User: A phenylalanine on a strand of this Rhodocyclales PEP-CTERM protein-sorting domain-containing protein sits in the site my nanobody covers. What do mutations in the nanobody do to the interface?

Target: MNTDAKPQRFLLPMLAGLGLMVTSLSASAANDYFLKFDGIDGSSTVKGHEKAIEFDSFNWGISITRPQGGSGAGKPVFSDFFWTQDPVDASVGGLTSALWNSQSIATAIVDFTTQVGGGASQTYFRLSFENVFITSLDYSASNGSFVNLAGAFAYDKVTLDYWSQDKSGKFVKTSTASYDLAKGEGSVPAVAALFAQGLAGPQIAVVPEPESYAMFLAGLGLLGAVARRRGGVNAV

Starting nanobody: QVQLVESGGGLVQAEGSLRLSCLVSGDVSDVVFMGWYRQAPGKQREFVARIFRNGKIDYADSVRGRFTISKDNSKKTLYLQMGSLQPEDTAVYYCRLVAGGQYWGQGTQVTVSS

Modelled complex:
Amino acid sequence: MNTDAKPQRFLLPMLAGLGLMVTSLSASAANDYFLKFDGIDGSSTVKGHEKAIEFDSFNWGISITRPQGGSGAGKPVFSDFFWTQDPVDASVGGLTSALWNSQSIATAIVDFTTQVGGGASQTYFRLSFENVFITSLDYSASNGSFVNLAGAFAYDKVTLDYWSQDKSGKFVKTSTASYDLAKGEGSVPAVAALFAQGLAGPQIAVVPEPESYAMFLAGLGLLGAVARRRGGVNAV
Amino acid sequence: QVQLVESGGGLVQAEGSLRLSCLVSGDVSDVVFMGWYRQAPGKQREFVARIFRNGKIDYADSVRGRFTISKDNSKKTLYLQMGSLQPEDTAVYYCRLVAGGQYWGQGTQVTVSS
């Protein structure tokens, strides 16, 4: 007979363990984004990305808009690049000056990275922006937390590069696409397609069913978590 | 939705003048800059001039001293005053707006006869 009226309380440390497991599950994917503006140093100490901005989230894309009163077909609209970072870093002064002075920044490089086999960070997807203008910087904080930033920039050209792991385990560039908004040169469909490929994640060299095995391994961890949620109930 | 409509293009003699207008319609906030670009037949589109919200103005070297960019916020209109026009200025002129997104007009033809 279960007379312990506090099985959930005894399992709260196990749920804290679930929190740690969730943190572990996100470590390889979360915070693997780096942003480097030419001439503006962030605070990263990550090998291969020293002085980049480590950022938390982004929003970027291409939409279709139809001209009002015009006869033309819908036109692609490239968004500004939006990012968030928590906390702000050493780049605050340079970013603020660039915004205030309408300074042209030669490049902004956005790197999506992965760690293979616990080794050094590997870039598998890159957005390279040329002739960049900071468009907004919104700082916020609550008492007891660090200052965070939501920033945005506009640009004249974007180039996407993608790397895949070859049979030797080396990452090699396998795809590139670009569009120059100022010159009207390049391929919007190619940029859109490569962006979708980059969001799908890194391509690891010939491992049977890597997506299936990744889902299986993640599912095994989640099944362990689901089994543990019953610990509070089944301590009954 | 945001739209840009250029007007004021046409045929003009060399050394003549034209004023282009770009009307912005729709709800637009936080304009960062507006600018003019042009594309001659068979050539890449090229930068002409832009004006930032802080009043900074950039000109391409090929038009500096001959063209003047300005804006009227109350009319939501960008202008390009083009003086001392040459046949090499013949192109379709496009308006660009940067405000959370990057928007382009349909263009207006400018033809400079010799």

Model: That is the target's Phe133, numbering each chain sequentially rather than by an antibody scheme. The nanobody's CDR1 and CDR2 gather around it, CDR3 runs along the target's Val77 to Asp80, and the framework meets the target's Leu181 to Glu185. Every structure and effect here is computed, by comparing predicted interfaces, and none is measured. Each variant is compared with the baseline, the best design so far.

User: What about F33Y, F52L, G101Y and Y103R together?

Model: That is a large predicted loss, and the model cannot place the nanobody reliably. In the baseline, its Phe33 and Phe52 rest on the target's Phe133, Tyr103 lies against the target's Val77, and Gly101 makes little contact. Disturbing the aromatic cluster may hurt, but no single mutation can be blamed.

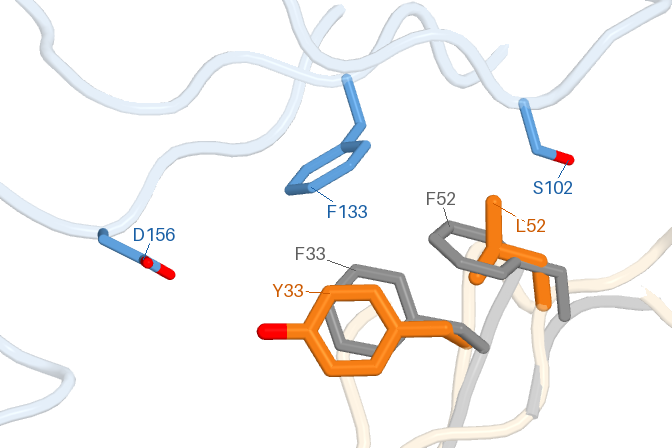
F52L and F33Y overlaid on the baseline pose, with old side chains gray, new ones orange and the target's Ser102, Phe133 and Asp156 blue. Only one of the repeated predictions is pictured each time, with dashes for its possible hydrogen bonds; only those that persist from model to model count as bonds in the text.

User: And F33L with R96H?

Model: The pair scores far below the baseline, with no dependable pose. Arg96 in CDR3 forms a salt bridge with the target's Asp156 and a hydrogen bond to its Tyr155 backbone. Histidine, shorter and mostly neutral, probably cannot replace it, though losing the binder's Phe33 ring could also matter.

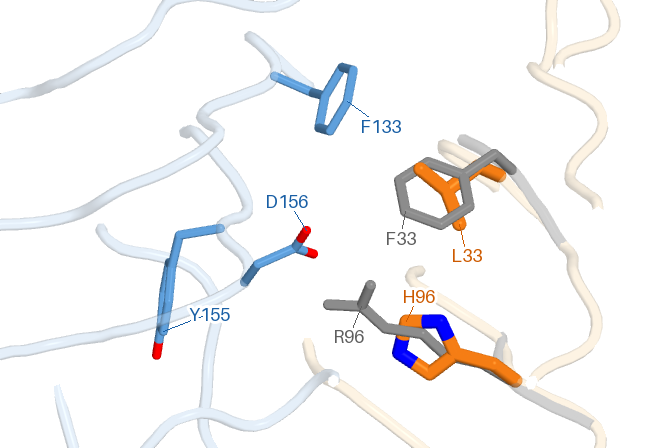
R96H and F33L overlaid on the baseline pose near the target's Phe133, Tyr155 and Asp156.

User: How do V32I and Y103V fare?

Model: This variant is expected to be a much weaker binder, and its placement is uncertain. Val32 in CDR1 touches the target's Thr135, while Tyr103 in CDR3 covers the target's Val77. Isoleucine adds little bulk, whereas valine removes a whole ring, but their effects cannot be separated.

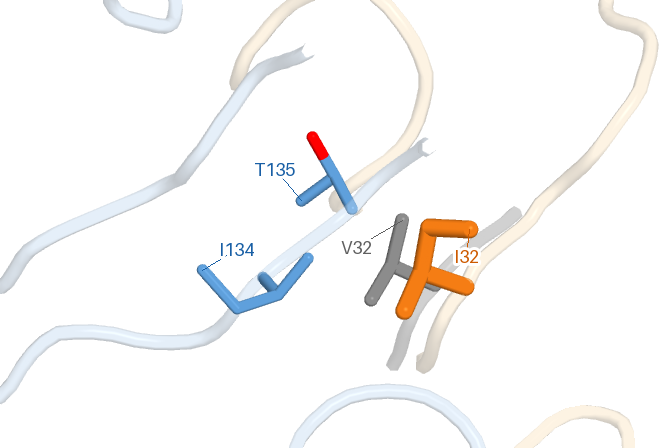
V32I beside the target's Ile134 and Thr135.

User: What does G100F do alone, in CDR3?

Model: It is computed to be strongly unfavorable, leaving no convincing complex. The binder's Gly100 hydrogen-bonds through its backbone to the target's Asp80. Glycine allows a close approach and unusual backbone angles, and phenylalanine may prevent either.

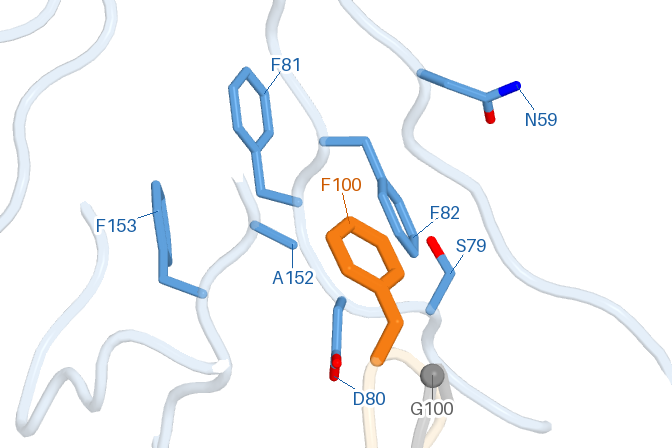
G100F overlaid on the baseline pose near the target's Ser79, Asp80 and Phe82.

User: Suppose I combine N54T, K56N, G100R and G101R.

Model: The predicted loss is large, and the pose becomes unreliable. In CDR2, Asn54 hydrogen-bonds to the target's Trp100 backbone and Ser102, and Lys56 reaches that serine's backbone. The replacements may miss those partners, while both CDR3 glycines take on long, charged side chains. Any of these could contribute.

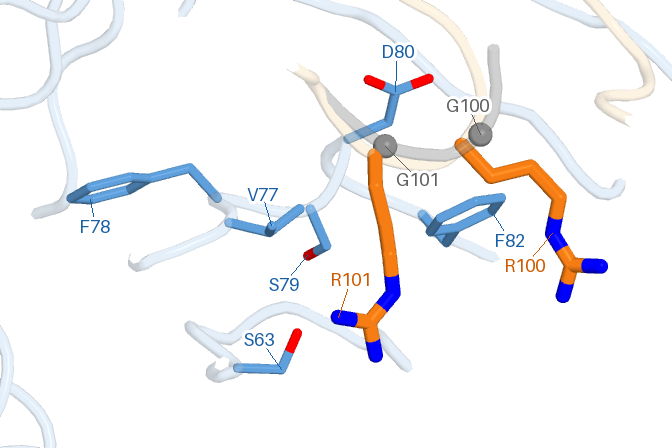
G100R and G101R overlaid on the baseline pose by the target's Val77 to Asp80 and Phe82.

User: And just N54R with G100R?

Model: They score far below the baseline, without a trustworthy pose. Arginine might seem a good partner for the target's Asp80, but the existing bond uses the binder's Gly100 backbone, which a side chain could displace. The hydrogen bonds from the binder's Asn54 are also at risk, so the cause remains open.

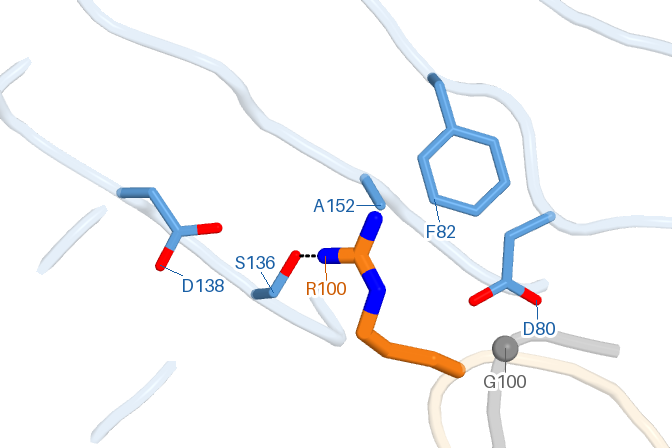
G100R near the target's Asp80, Phe82 and Asp138.

User: What happens with R53Q and R96Y?

Model: Binding is predicted to be much weaker, and no clear arrangement emerges. Arg53 in CDR2 hydrogen-bonds to the target's Thr135 backbone, which glutamine may not reach. Tyrosine at binder position 96 cannot form the salt bridge to the target's Asp156. Both positive charges go at once, so neither is tested alone.

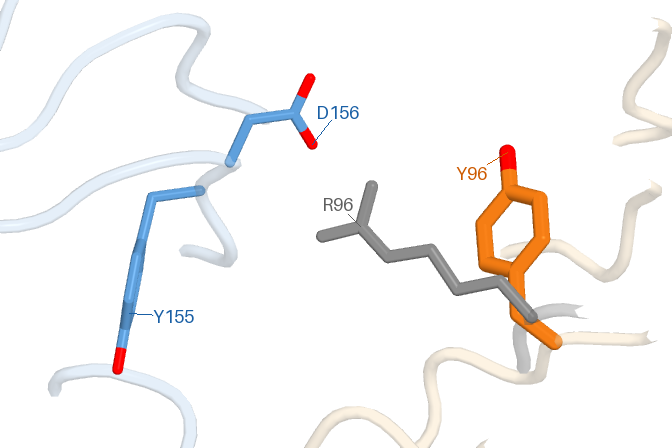
R96Y beside the target's Tyr155 and Asp156.

User: How about G100L by itself?

Model: It brings a large predicted loss, with the pose again in doubt. Leucine is smaller than phenylalanine yet also fails, suggesting that the backbone contact with the target's Asp80 tolerates little bulk.

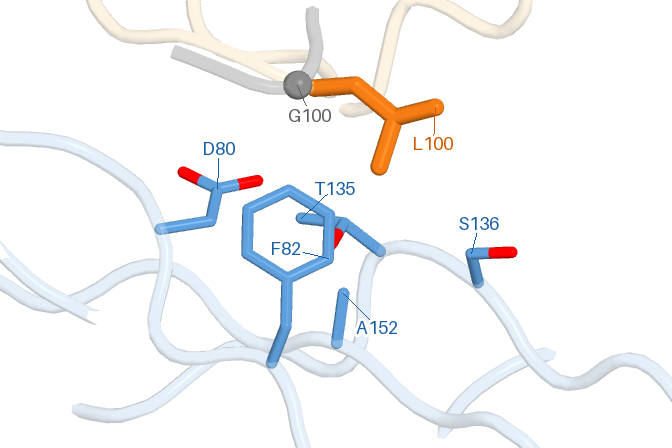
G100L near the target's Asp80, Phe82 and Thr135.

User: What of V32T, R50M, N54W and G101Q?

Model: The set is computed to be highly unfavorable and yields no reliable pose. The binder's Val32 contacts the target's Thr135, and its Arg50 leans on the target's Phe133. Threonine adds polarity, methionine removes a charge, and tryptophan crowds a position where Asn54 made hydrogen bonds. Glutamine's own effect is hidden among these.

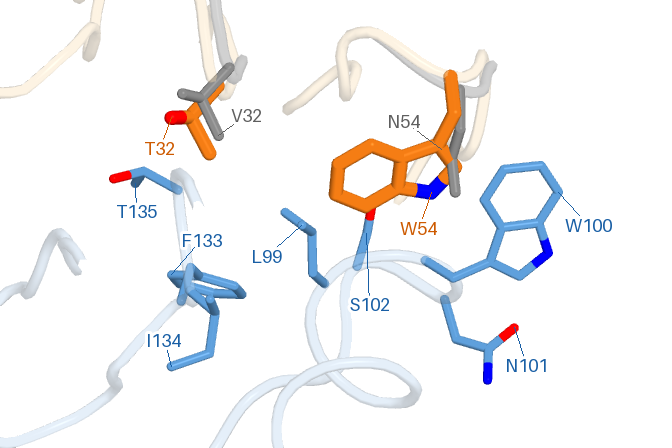
N54W and V32T overlaid on the baseline pose near the target's Trp100, Ser102 and Thr135.

User: And Q102E, in CDR3?

Model: It scores far below the baseline, and the nanobody has no settled placement. Its Gln102 pairs backbone to backbone with the target's Phe78 and touches the target's Leu181. Glutamate has nearly the same shape, so charge is the likely problem, especially with the target's Asp80 nearby.

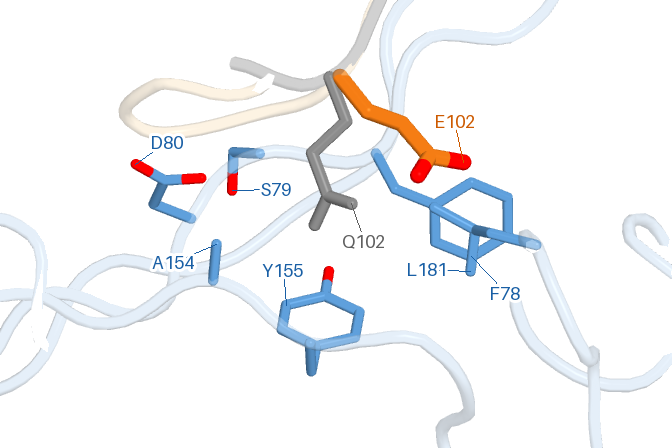
Q102E overlaid on the baseline pose among the target's Phe78, Asp80, Tyr155 and Leu181.

User: What does G101L do?

Model: It gives a predicted gain and becomes the baseline. The binder's Gly101 only grazed the target's Phe78 to Asp80, whereas leucine settles against the target's Val77 and Ser79. The nonpolar side chain apparently covers surface that glycine left unused, although the same mutation one position earlier is unfavorable.

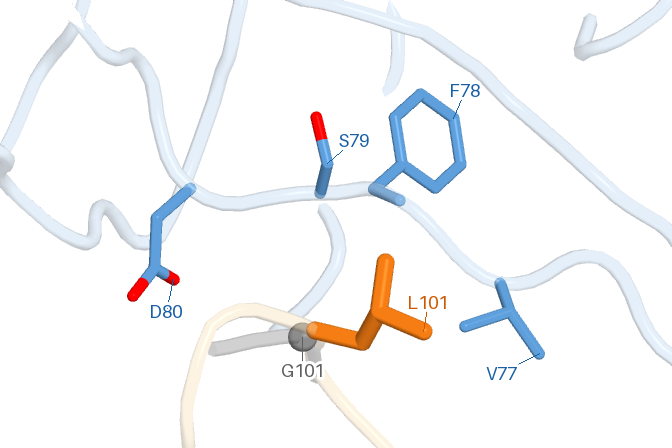
G101L beside the target's Val77, Phe78, Ser79 and Asp80.

User: From there, what about G100D?

Model: That variant is expected to be a far weaker binder, with no credible pose. In the baseline, Gly100 hydrogen-bonds to both the backbone and side chain of the target's Asp80. Charge repulsion may add to the damage, but neutral replacements also fail, so a need for glycine's size or flexibility fits better.

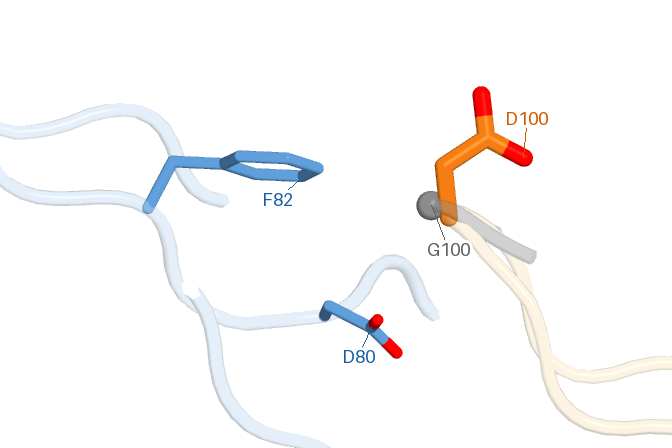
G100D near the target's Asp80 and Phe82.

User: How do F33M and L101V compare?

Model: Together they score above the baseline, and both are carried forward. Methionine keeps the contact with the target's Phe133, and valine still meets its Val77 and Ser79. The binder's Val32 and Val98 now reach Phe133 too, while its Arg50 leaves that ring and its Tyr103 loses the target's Val77. Repacking around Phe133 may help, but neither mutation is isolated.

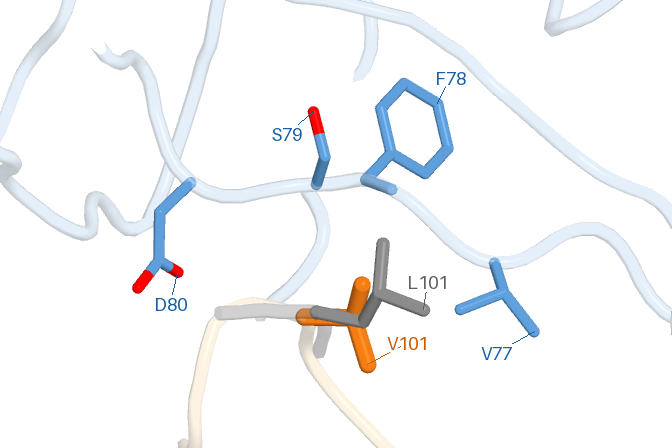
L101V beside the target's Val77 and Ser79.

User: What about V32L, R96S, G100L and V101L?

Model: The combination is a large predicted loss, with no dependable pose. Serine removes the salt bridge to the target's Asp156, and G100L was already unfavorable alone. Those are the likelier causes, since leucine at binder position 101 has been tolerated. The effect of V32L, beside the target's Phe133 and Thr135, is unclear.

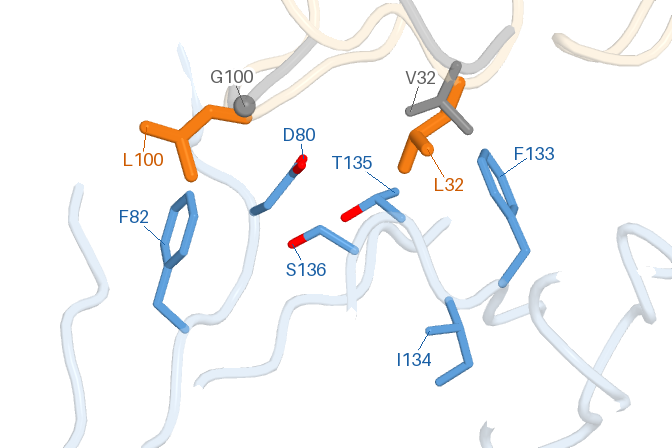
V32L and G100L overlaid on the baseline pose near the target's Asp80, Phe82, Phe133 and Thr135.

User: And S29F, V32F, V101L and Q102H?

Model: This set is computed to be favorable, and all of it is kept. The binder's His102 retains the backbone pairing with the target's Phe78 and the Leu181 contact. It gives up glutamine's hydrogen bond to the target's Tyr155 backbone, but bonds to Asp80 and nestles against Phe78, Ser79, Ala154 and Tyr155.

The binder's Phe32 spans the target's Phe133, Ile134 and Thr135. Its Arg50 returns to Phe133 as Met33 and Val98 withdraw, and its Gly100 keeps only the backbone pairing with the target's Asp80. Leu101 covers the same residues as valine did, and Phe29 makes no consistent contact. Broader packing by the rings at binder positions 32 and 102 plausibly explains the gain, though neither is tested alone.

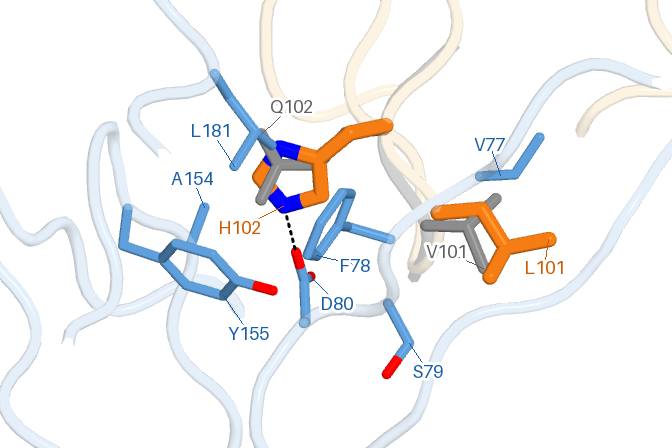
Q102H and V101L among the target's Val77 to Asp80, Ala154, Tyr155 and Leu181.

User: Which design is best overall?

Model: The one carrying S29F, V32F, F33M, G101L and Q102H. It scores far above the starting nanobody and has a confidently predicted interface.

Final nanobody: QVQLVESGGGLVQAEGSLRLSCLVSGDVFDVFMMGWYRQAPGKQREFVARIFRNGKIDYADSVRGRFTISKDNSKKTLYLQMGSLQPEDTAVYYCRLVAGLHYWGQGTQVTVSS

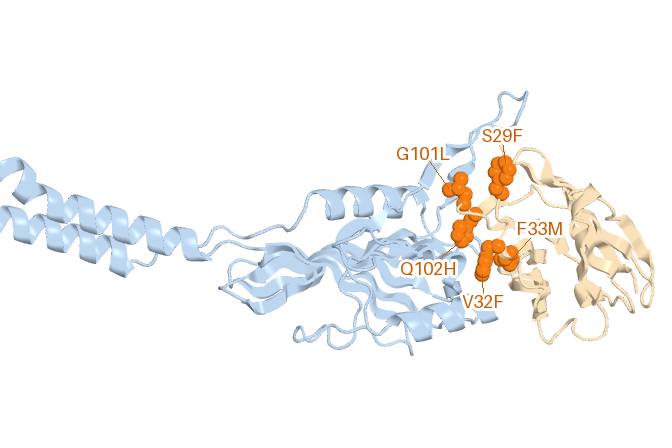
The final complex, with the target pale blue, the binder pale orange and side chains that differ from the start as orange spheres.

User: So what does this target want from a binder?

Model: The predictions favor a close fit between CDR3 and the target's Val77 to Asp80. That means glycine at binder position 100, a nonpolar side chain such as leucine or valine at 101, and an uncharged residue at 102, where histidine packs broadly. Around the target's Phe133, the best design uses aromatic rings at binder positions 32 and 52.

It also retains the binder's Arg96 opposite the target's Asp156, the CDR2 hydrogen bonds from Arg53, Asn54 and Lys56, and the framework contacts with the target's Leu181 to Glu185. The case for these is less direct, since those CDR residues change only alongside others and the framework is never varied. The predictions argue most clearly against a side chain at binder position 100 or a negative charge at 102.